Side-chain changes in an antibody Fv modelled against UPF0125 protein NB231_01014

The surface covered by the antibody consisted of several β-strands and neighbouring loops of UPF0125 protein NB231_01014, from Gammaproteobacteria. The binder was an Fv, made of the variable domains of a heavy chain (HC) and a light chain (LC), and numbering runs sequentially along each chain. None of these antibodies was made or assayed, and all structures and binding effects are predictions.

Target sequence: MDHEPDPICVEVAYATADEQIILSMQARSGITVAEAIRRSGIQQRFPEIDLARQKVGIFSRPAELTQRLRHKDRVEIYRPLLADPKEMRRRRAARTGAAGRASSARR

Starting Fv: VH: EVQLVESGGGLMRPGGSLKLSCAASGFTFKNYHMSWVRQTPEKRLEWVAYIFSDGKFAYYADTEKGRFTISRDNAKNTLYLQLSSLKIEDTAMYYCVRGPPSPEDQDYWGQGTSVTVSS VL: DIKMTQSPSSMYASLGERVTFTCKASQDIEDFLSWFQQRPGKSPKTLIYRADNLADGVPSRFSGSGSGQDYSLTISSLEYEDMGVYFCLQDYGETDTFGGGTKLELK

Structure prediction before any mutation:
Amino acid sequence: MDHEPDPICVEVAYATADEQIILSMQARSGITVAEAIRRSGIQQRFPEIDLARQKVGIFSRPAELTQRLRHKDRVEIYRPLLADPKEMRRRRAARTGAAGRASSARR
Amino acid sequence: EVQLVESGGGLMRPGGSLKLSCAASGFTFKNYHMSWVRQTPEKRLEWVAYIFSDGKFAYYADTEKGRFTISRDNAKNTLYLQLSSLKIEDTAMYYCVRGPPSPEDQDYWGQGTSVTVSS
Amino acid sequence: DIKMTQSPSSMYASLGERVTFTCKASQDIEDFLSWFQQRPGKSPKTLIYRADNLADGVPSRFSGSGSGQDYSLTISSLEYEDMGVYFCLQDYGETDTFGGGTKLELK
């Protein structure tokens, strides 16, 4: 009598200067950030993605590639860090809409 | 400014069908999960459905099983709720909601559109 | 379904008083709990998300606390504009459920 855990749904997002793509996918409970990125199809759309060099997050918070996802999580793949670290923090703050609350707490 | 404007409500008989719309502006619509929530005449809030940002997956309250369909058109910045097989207990104010809430964002609620189902 | 129980169903308080609302889940919801305010004649508005994070634009007199099955919303010093009904919501599972609400009235 085997019972499989119910599948979860997650999103994988990537943005370039010209466009942002968010792909949803169904996955097993316990899928990692890295597995979700590989299975989403986003790397086929954006061959420049290199997870050895690019940082990732869950809803604008840094995450490890081995971190497990929960239902409704959004994985975000950041472009390679080419700018000043202060610029990257500003970009994250501006993107969340709620960053005023989070940024205020960190400032 | 984030704005969510619901429309399409009305007076219906049991068994009828109705399609609700929500026009979104002031944010990048395609980047957000969207939801429908209703408030009954008794003032209770009931979640109805939500849909993922690209529209591929949707989830429904158990009470709706197979009667309602949530959908979105990201090119038109519009969220939809198709109501079918309406019952008197579906009488409510229907709200379009951006969300559910996330660690970095709050949800936003529209002003609602009224659906009344009566014999 | 995860049942959310709010108590009391109504309460009376004077301006400047500390007011606490409670919400109990039928199971552990791991802080996936939000609080909403509905002023008379208005749409609901988010106050708190993820148990204790203040939503953008919400006054600092509001705070959330709790974990597991037991959660609280506190207004440190009641103001006139705080009258209305307060709802909690869990979004831990596939289904979301609201509490029945607590009406706050001025003495």
């Amino acid at each position: 009598m085997d019972h499989e855990p119910d599948p979860i749904c997650v999103e994988v997002a990537y943005a370039t200067a010209d466009e942002q793509i968010i792909l949803s996918m169904q996955a097993r409970s316990g899928i990692t950030v890295a597995e979700a990125i590989r299975r989403s199809g986003i790397q086929q759309r954006f061959p420049e993605i290199d997870l050895a060099r690019q940082k990732v997050g869950i809803f604008s918070r840094p995450a490890e590639l081995t971190q497990r996802l929960r239902h409704k999580d959004r994985v975000e793949i950041y472009r390679p860090l080419l700018a000043d670290p202060k610029e990257m923090r500003r970009r994250r703050a501006a993107r969340t809409g709620a960053a005023g609350r989070a940024s205020s707490a960190r400032r | 400014e984030v704005q969510l404007v619901e429309s399409g409500g009305g007076l219906m008989r049991p068994g009828g069908s109705l399609k609700l719309s929500c026009a979104a502006s002031g944010f990048t619509f395609k980047n957000y999960h969207m939801s429908w929530v209703r408030q009954t005449p008794e003032k209770r809030l009931e979640w109805v459905a939500y849909i993922f940002s690209d529209g591929k997956f949707a989830y429904y309250a158990d009470t709706e099983k197979g009667r309602f369909t949530i959908s979105r058109d990201n090119a038109k910045n519009t969220l939809y709720l198709q109501l079918s097989s309406l019952k008197i207990e579906d009488t409510a104010m229907y709200y379009c909601v951006r969300g559910p809430p996330s660690p970095e964002d709050q949800d936003y609620w529209g002003q609602g559109t009224s659906v009344t189902v009566s014999s | 379904d995860i049942k959310m129980t709010q108590s009391p169903s109504s309460m009376y308080a004077s301006l400047g008083e500390r007011v606490t609302f409670t919400c109990k889940a039928s199971q552990d919801i791991e802080d996936f709990l939000s609080w909403f305010q509905q002023r008379p004649g208005k749409s609901p508005k988010t106050l708190i998300y993820r148990a204790d994070n203040l939503a953008d634009g919400v006054p600092s007199r509001f705070s959330g606390s709790g974990s597991g099955q037991d959660y609280s919303l506190t207004i440190s010093s009641l103001e006139y504009e705080d009258m209305g009904v307060y709802f909690c919501l869990q979004d831990y599972g596939e289904t979301d459920t609201f509490g029945g609400g607590t009406k706050l009235e001025l003495k």

In the starting model, CDR-H1 and CDR-H2 lay across the strands bearing target C9, E11, S24 and R74. CDR-H3 met the loop at target F59 and S60, and both chains approached the loop running from target R70 to K72. Each mutant was built on the working design, meaning the best design up to that point, and compared with it.

The LC E94K mutant had a predicted binding far stronger than that of the starting design. The original glutamate, in CDR-L3, had placed its negative charge close to target D6. In a shifted pose, the lysine hydrogen-bonded to the backbone of target D6 and P7 and lay against target I8 and H71. The gain probably came from replacing a repulsion with a hydrogen-bond donor whose long aliphatic stem could also pack. This mutant became the working design.

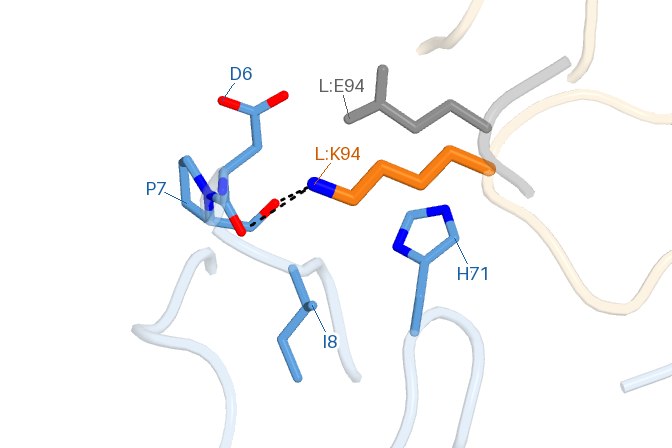
LC E94K is shown with the old side chain in gray, the new one in orange, and target D6, P7, I8 and H71 in blue. The close-ups each come from a single predicted structure, whose polar contacts are dashed; the discussion ignores those that don't recur across predictions.

HC D105L was predicted to keep roughly the affinity of the working design. In that design the CDR-H3 aspartate had no stable target contact, and the leucine only grazed target F59. The pose moved and HC F52 reached target V10, but the leucine apparently buried too little surface to matter. The change was not kept.

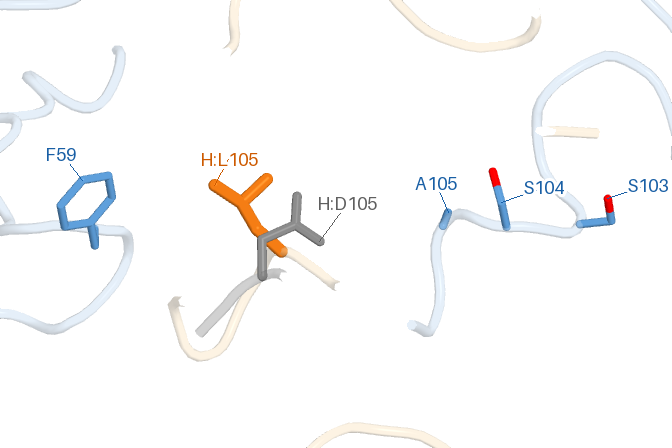
HC D105L is shown with target F59, S103, S104 and A105.

LC F32L was expected to leave the stability of the complex about the same. The CDR-L1 phenylalanine had rested against target R70, R106 and R107, whereas the smaller leucine, in an altered pose, made only marginal contact with target R70. This suggested that packing against those arginines contributed little. The phenylalanine was retained.

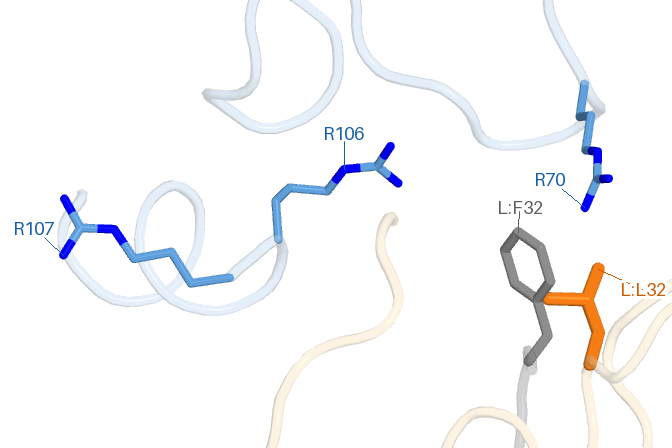
LC F32L is shown with target R70, R106 and R107.

For HC F57H + LC S34W, computed binding was weaker than that of the working design. HC F57, in CDR-H2, had covered target C9, S24, M25 and Q26. Histidine kept these contacts and added a hydrogen bond to target S24, while LC position 34 in CDR-L1 made no lasting target contact with either side chain. The pose shifted. A more polar ring may have suited the strand surface less well, or the bulky tryptophan may have disturbed the Fv itself, but the effects were not separated. Neither change was kept.

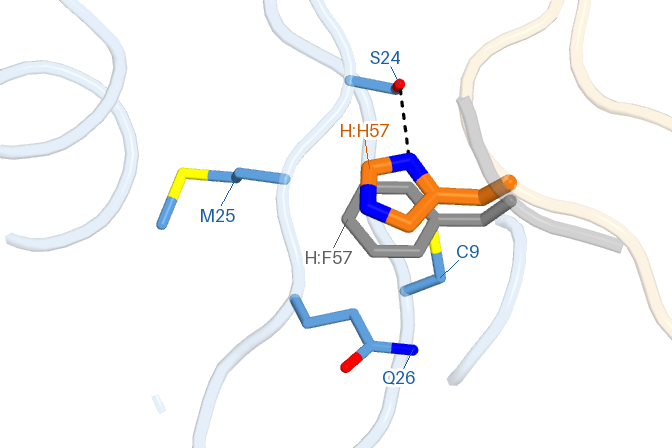
HC F57H is shown with target C9, S24, M25 and Q26.

The HC F52Y + LC D96E mutant was predicted to lose affinity. HC F52, in CDR-H2, had sat among target C9, E11, H71 and K72. In a shifted pose, tyrosine extended this packing to target V10 and S24 and formed hydrogen bonds to target H71 and to the backbone of target C9 and K72. In CDR-L3, the glutamate preserved the salt bridge that LC D96 had made with target K72. These richer contacts did not explain the loss, which could not be assigned to either change. The pair was discarded.

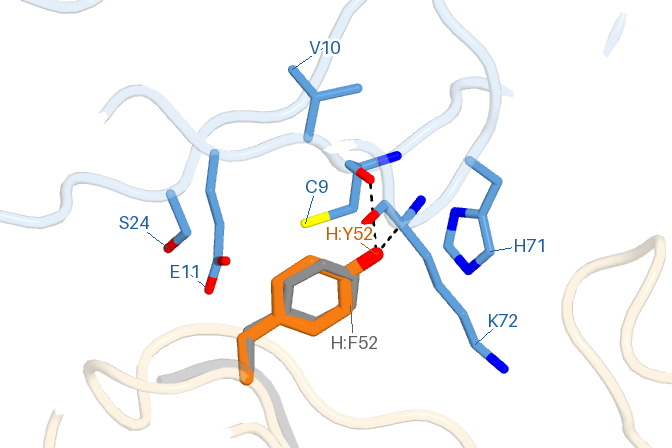
HC F52Y is shown with target C9, V10, E11, S24, H71 and K72.

LC R50W was expected to weaken the complex. The CDR-L2 arginine had only brushed target A105 and R107. Tryptophan lay against target R61 and R106, and the pose changed, with HC E104 now meeting target S60. The added packing gave no evident reason for the decline, although the repositioning may have carried a cost. The arginine stayed.

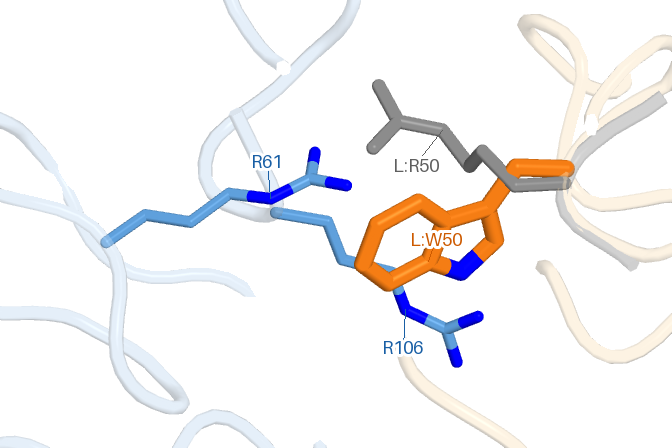
LC R50W is shown with target R61 and R106, with the old binder superimposed on the new pose.

With HC S102G, modelled binding was on par with that of the working design. The CDR-H3 serine had packed against target F59, and glycine made no persistent contact. That small side chain therefore seemed to supply little binding energy. The change was not adopted.

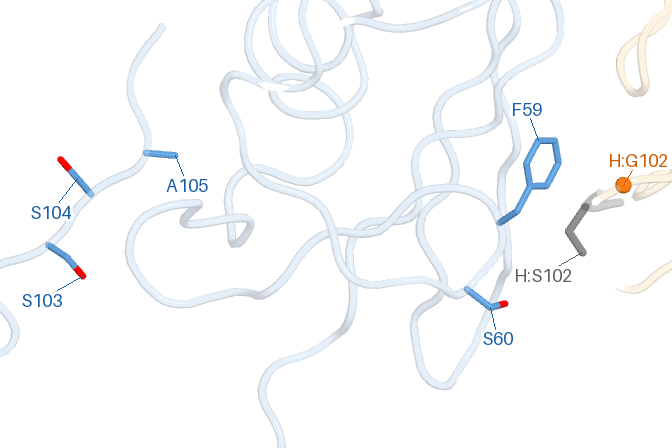
HC S102G is shown with target F59, S60, S103, S104 and A105.

HC D54H + HC E104M was predicted to lose a great deal of affinity. HC D54, in CDR-H2, had packed against target S24 and hydrogen-bonded to both its side chain and its backbone. HC E104, in CDR-H3, had made only glancing contact with target S60, A102, A105 and R107. The mutant could not be placed reliably on the target, so its contacts were unknown. Loss of the aspartate's hydrogen bonds was a plausible cause, though this pair could not establish it. Both changes were dropped.

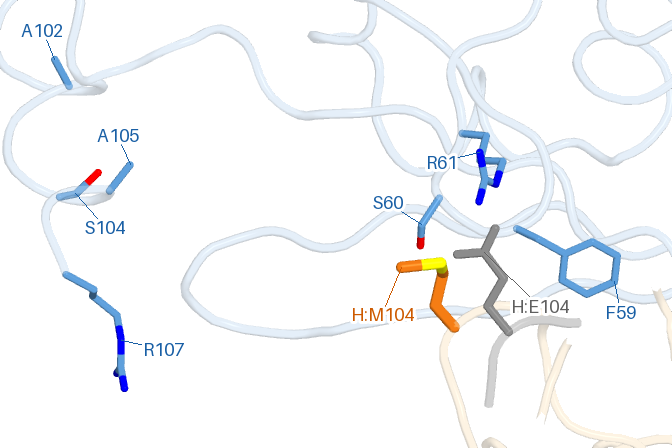
HC E104M is shown with nearby target residues, including F59, S60, R61 and R107.

HC E104K was expected to leave the complex about as stable as before. The glutamate's light contacts disappeared, and the lysine found no regular partner in the shifted pose. Tolerance of a charge reversal here pointed to HC D54H as the likelier source of the preceding loss. The working design kept its glutamate.

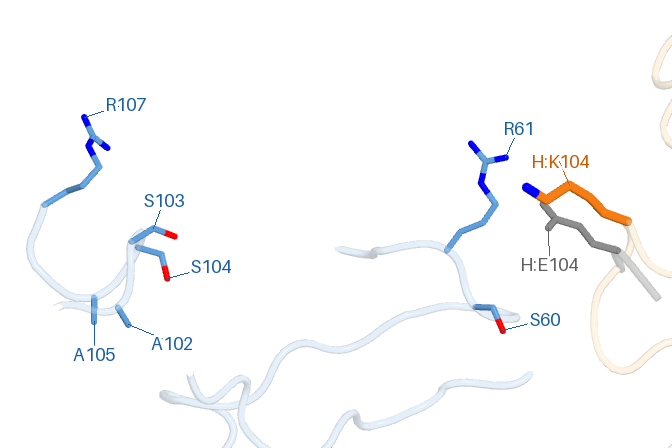
HC E104K is shown with nearby target residues, including S60, R61, A102 and R107.

For HC P100A + LC Y92F, predicted binding was comparable to that of the working design. Neither proline nor alanine at HC position 100, in CDR-H3, engaged the target. LC Y92, in CDR-L3, had also lacked a stable contact, and phenylalanine just reached target R70 as the pose moved. So small a difference at the interface was consistent with the neutral result, and neither change was carried forward.

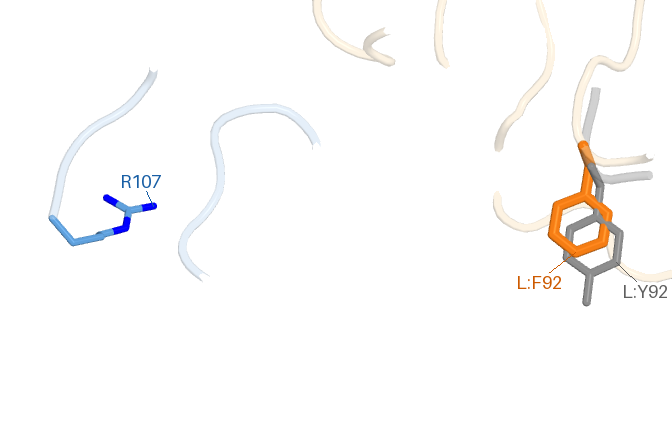
LC Y92F is shown with target R107.

The HC P101E mutant was predicted to gain affinity. The CDR-H3 proline had lightly touched target F59 and R74, and the glutamate lightly touched target F59 and K72. No salt bridge appeared, so direct contacts did not account for the gain. A negative charge near the basic target K72 and R74 may have helped, as may freeing the loop from the proline ring. This mutant became the working design.

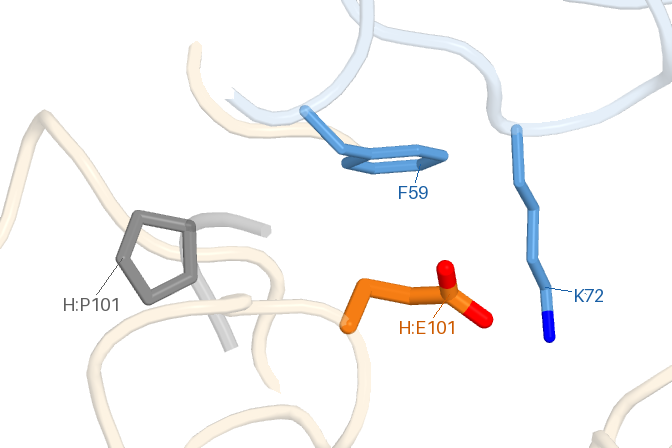
HC P101E is shown with target F59 and K72, with the old binder superimposed on the new pose.

HC P103V + LC D96P was expected to weaken the complex severely. HC P103, in CDR-H3, had rested on target F59, and LC D96 had formed the salt bridge to target K72. No dependable binding pose emerged for the mutant. Proline at LC position 96 necessarily removed the charge, and removing a proline from one loop while adding one to another could have reshaped either. Their separate effects remained unknown, and the pair was rejected.

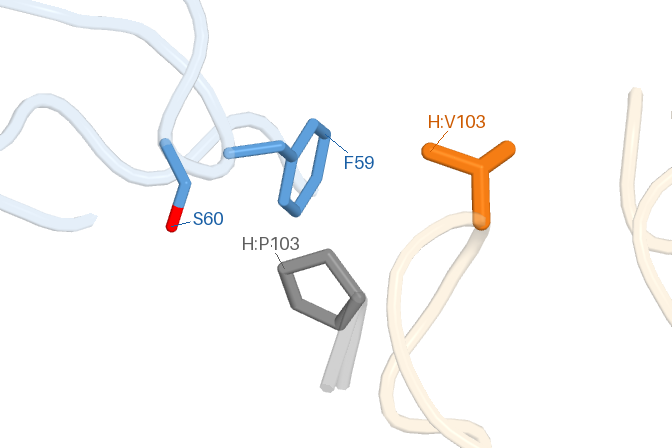
HC P103V is shown with target F59 and S60, with the mutant superimposed on the earlier design's pose.

For HC Y50N + LC D91S, computed binding was far weaker than that of the working design. HC Y50, in CDR-H2, had hydrogen-bonded to target H71 and packed along target K72, whereas the shorter asparagine scarcely reached that lysine. In CDR-L3, serine lost the faint contact that LC D91 had made with the same residue. The pose shifted, bringing LC F32 against target R70. Stripping an aromatic ring and a negative charge from around target K72 probably loosened the hold on this loop, although neither change was examined alone. Neither was kept.

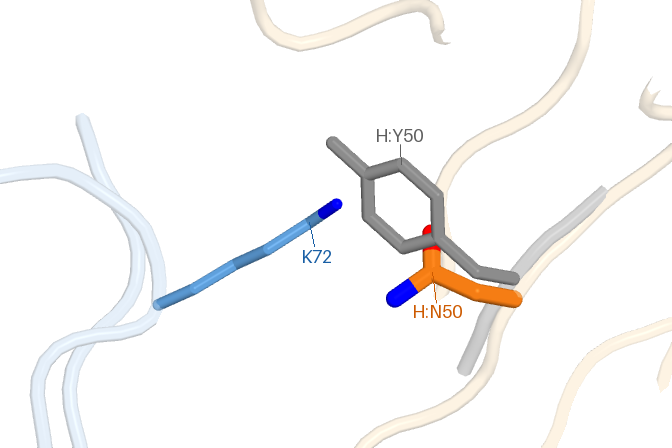
HC Y50N is shown with target K72, with the old binder superimposed on the new pose.

HC S53Y was predicted to suffer a large loss of affinity. This CDR-H2 serine had hydrogen-bonded to target E11 and R74 through its hydroxyl, and to target E11 through its backbone as well. With tyrosine, the model gave no trustworthy arrangement of the complex. The large ring most likely could not fit where the short serine had brought its hydroxyl and backbone close to the strands. The serine was retained.

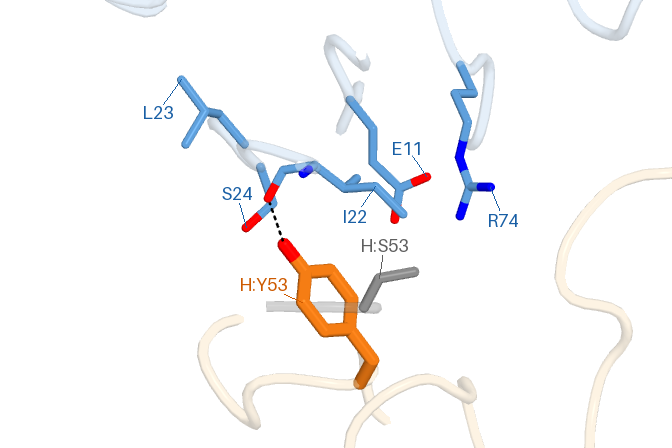
HC S53Y is shown with target E11, I22, L23, S24 and R74.

LC G93P was expected to destabilize the complex. The CDR-L3 glycine had skimmed target H71 and K72, and proline skimmed only the histidine. As the pose shifted, LC F32 met target R70, but the adjacent LC K94 lost its hydrogen bond to the backbone of target D6 and its packing against target I8. Proline's restricted backbone may have prevented the loop from presenting that lysine well. The glycine stayed.

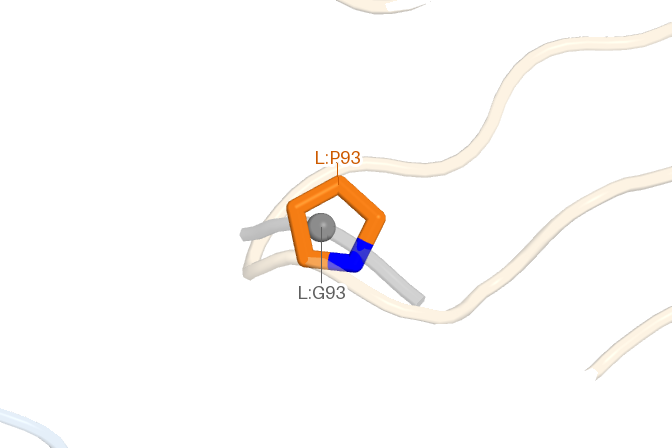
LC G93P is shown with the old binder superimposed on the new pose and no target residue near enough to be drawn.

With HC F57W, modelled binding was much weaker than that of the working design. Tryptophan covered target C9, S24, M25 and Q26, as phenylalanine had, and LC F32 gained contact with target R70, so the contacts alone did not explain the loss. The pose did move, suggesting that the larger ring fitted only at the expense of the overall seating. The change was discarded.

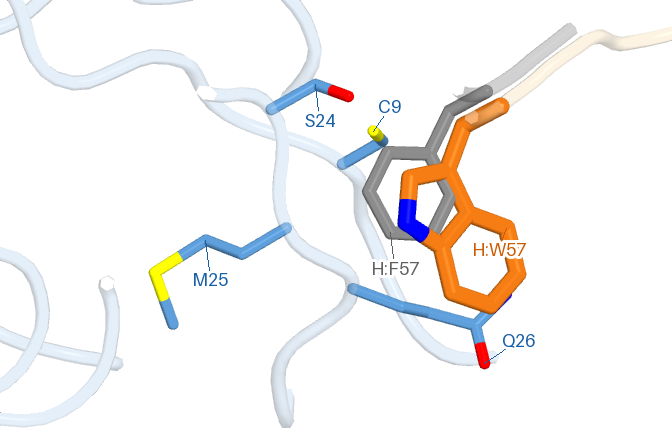
HC F57W is shown with target C9, S24, M25 and Q26, with the old binder superimposed on the new pose.

The HC H33R + HC P103Y mutant was predicted to gain affinity. In CDR-H1, HC H33 had packed against and hydrogen-bonded to target E11, whereas arginine lay against target K72 despite their like charges. In CDR-H3, HC P103 had contacted only target F59, while tyrosine spread over target I58, F59 and R61 and hydrogen-bonded to target D73. The shifted pose also gave HC E104 a salt bridge with target R61, and the backbone of LC D91 a hydrogen bond to target K72. Broader coverage of the target loops was a plausible explanation, but neither change could be credited alone. Both entered the working design.

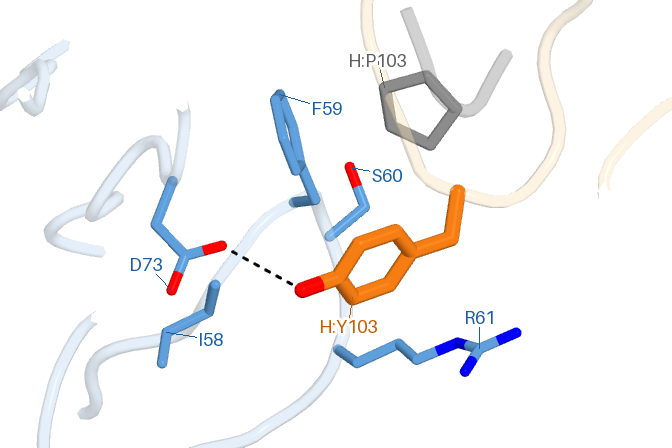
HC P103Y is shown with target I58, F59, S60, R61 and D73.

HC K30N was expected to leave the strength of the complex essentially unchanged. The CDR-H1 lysine had hydrogen-bonded to the backbone of target Q20, and asparagine made only slight contact with target I22. The neighbouring HC N31 gained a hydrogen bond to target Q20, which may have compensated. The change was not kept.

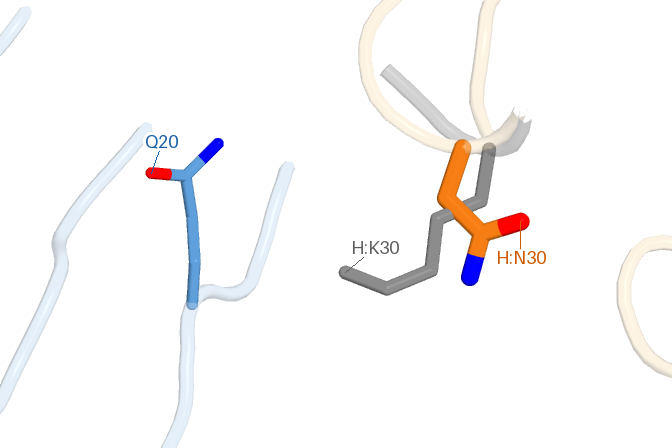
HC K30N is shown with target Q20.

The best design overall carried LC E94K + HC P101E + HC H33R + HC P103Y. Its predicted binding was far stronger than that of the starting Fv, and its interface was modelled with confidence.

Final Fv: VH: EVQLVESGGGLMRPGGSLKLSCAASGFTFKNYRMSWVRQTPEKRLEWVAYIFSDGKFAYYADTEKGRFTISRDNAKNTLYLQLSSLKIEDTAMYYCVRGPESYEDQDYWGQGTSVTVSS VL: DIKMTQSPSSMYASLGERVTFTCKASQDIEDFLSWFQQRPGKSPKTLIYRADNLADGVPSRFSGSGSGQDYSLTISSLEYEDMGVYFCLQDYGKTDTFGGGTKLELK

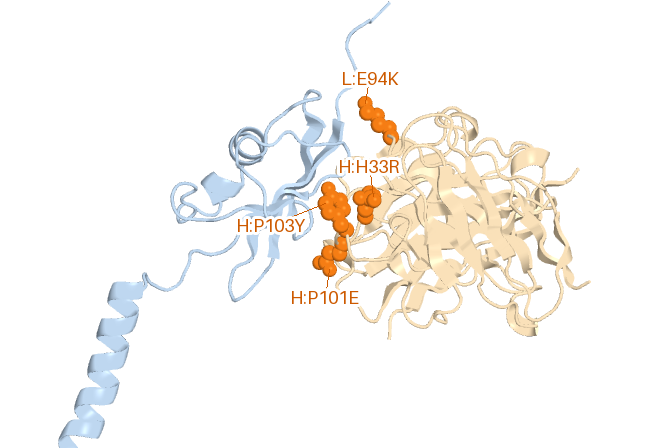
The whole final complex is shown with the target in pale blue, the binder in pale orange, and side chains that differ from the start as orange spheres.

On the target's strands, the predictions favored a closely fitted CDR-H2. This meant a small hydrogen-bonding serine at HC 53 facing target E11 and R74, and a phenylalanine at HC 57 over target C9 and S24 to Q26. Paired changes gave less direct support for aspartate at HC 54 beside target S24, and for surrounding target H71 and K72 with tyrosine at HC 50, phenylalanine at HC 52 and aspartate at LC 96. Around this core, the models preferred lysine at LC 94 near target D6 and glutamate at HC 101 near target K72. They also preferred tyrosine at HC 103 across target I58, F59 and R61, when accompanied by arginine at HC 33.

Predicted binding was largely indifferent to the single changes tried at HC 30, 102, 104 and 105 and at LC 32, although HC E104 was varied before it acquired its salt bridge. Extra contacts were not in themselves a sign of improvement. The predictions argued against an acidic side chain beside target D6, a bulky ring at HC 53, a larger ring at HC 57, proline at LC 93, and combinations that removed the aromatic and acidic partners of target K72.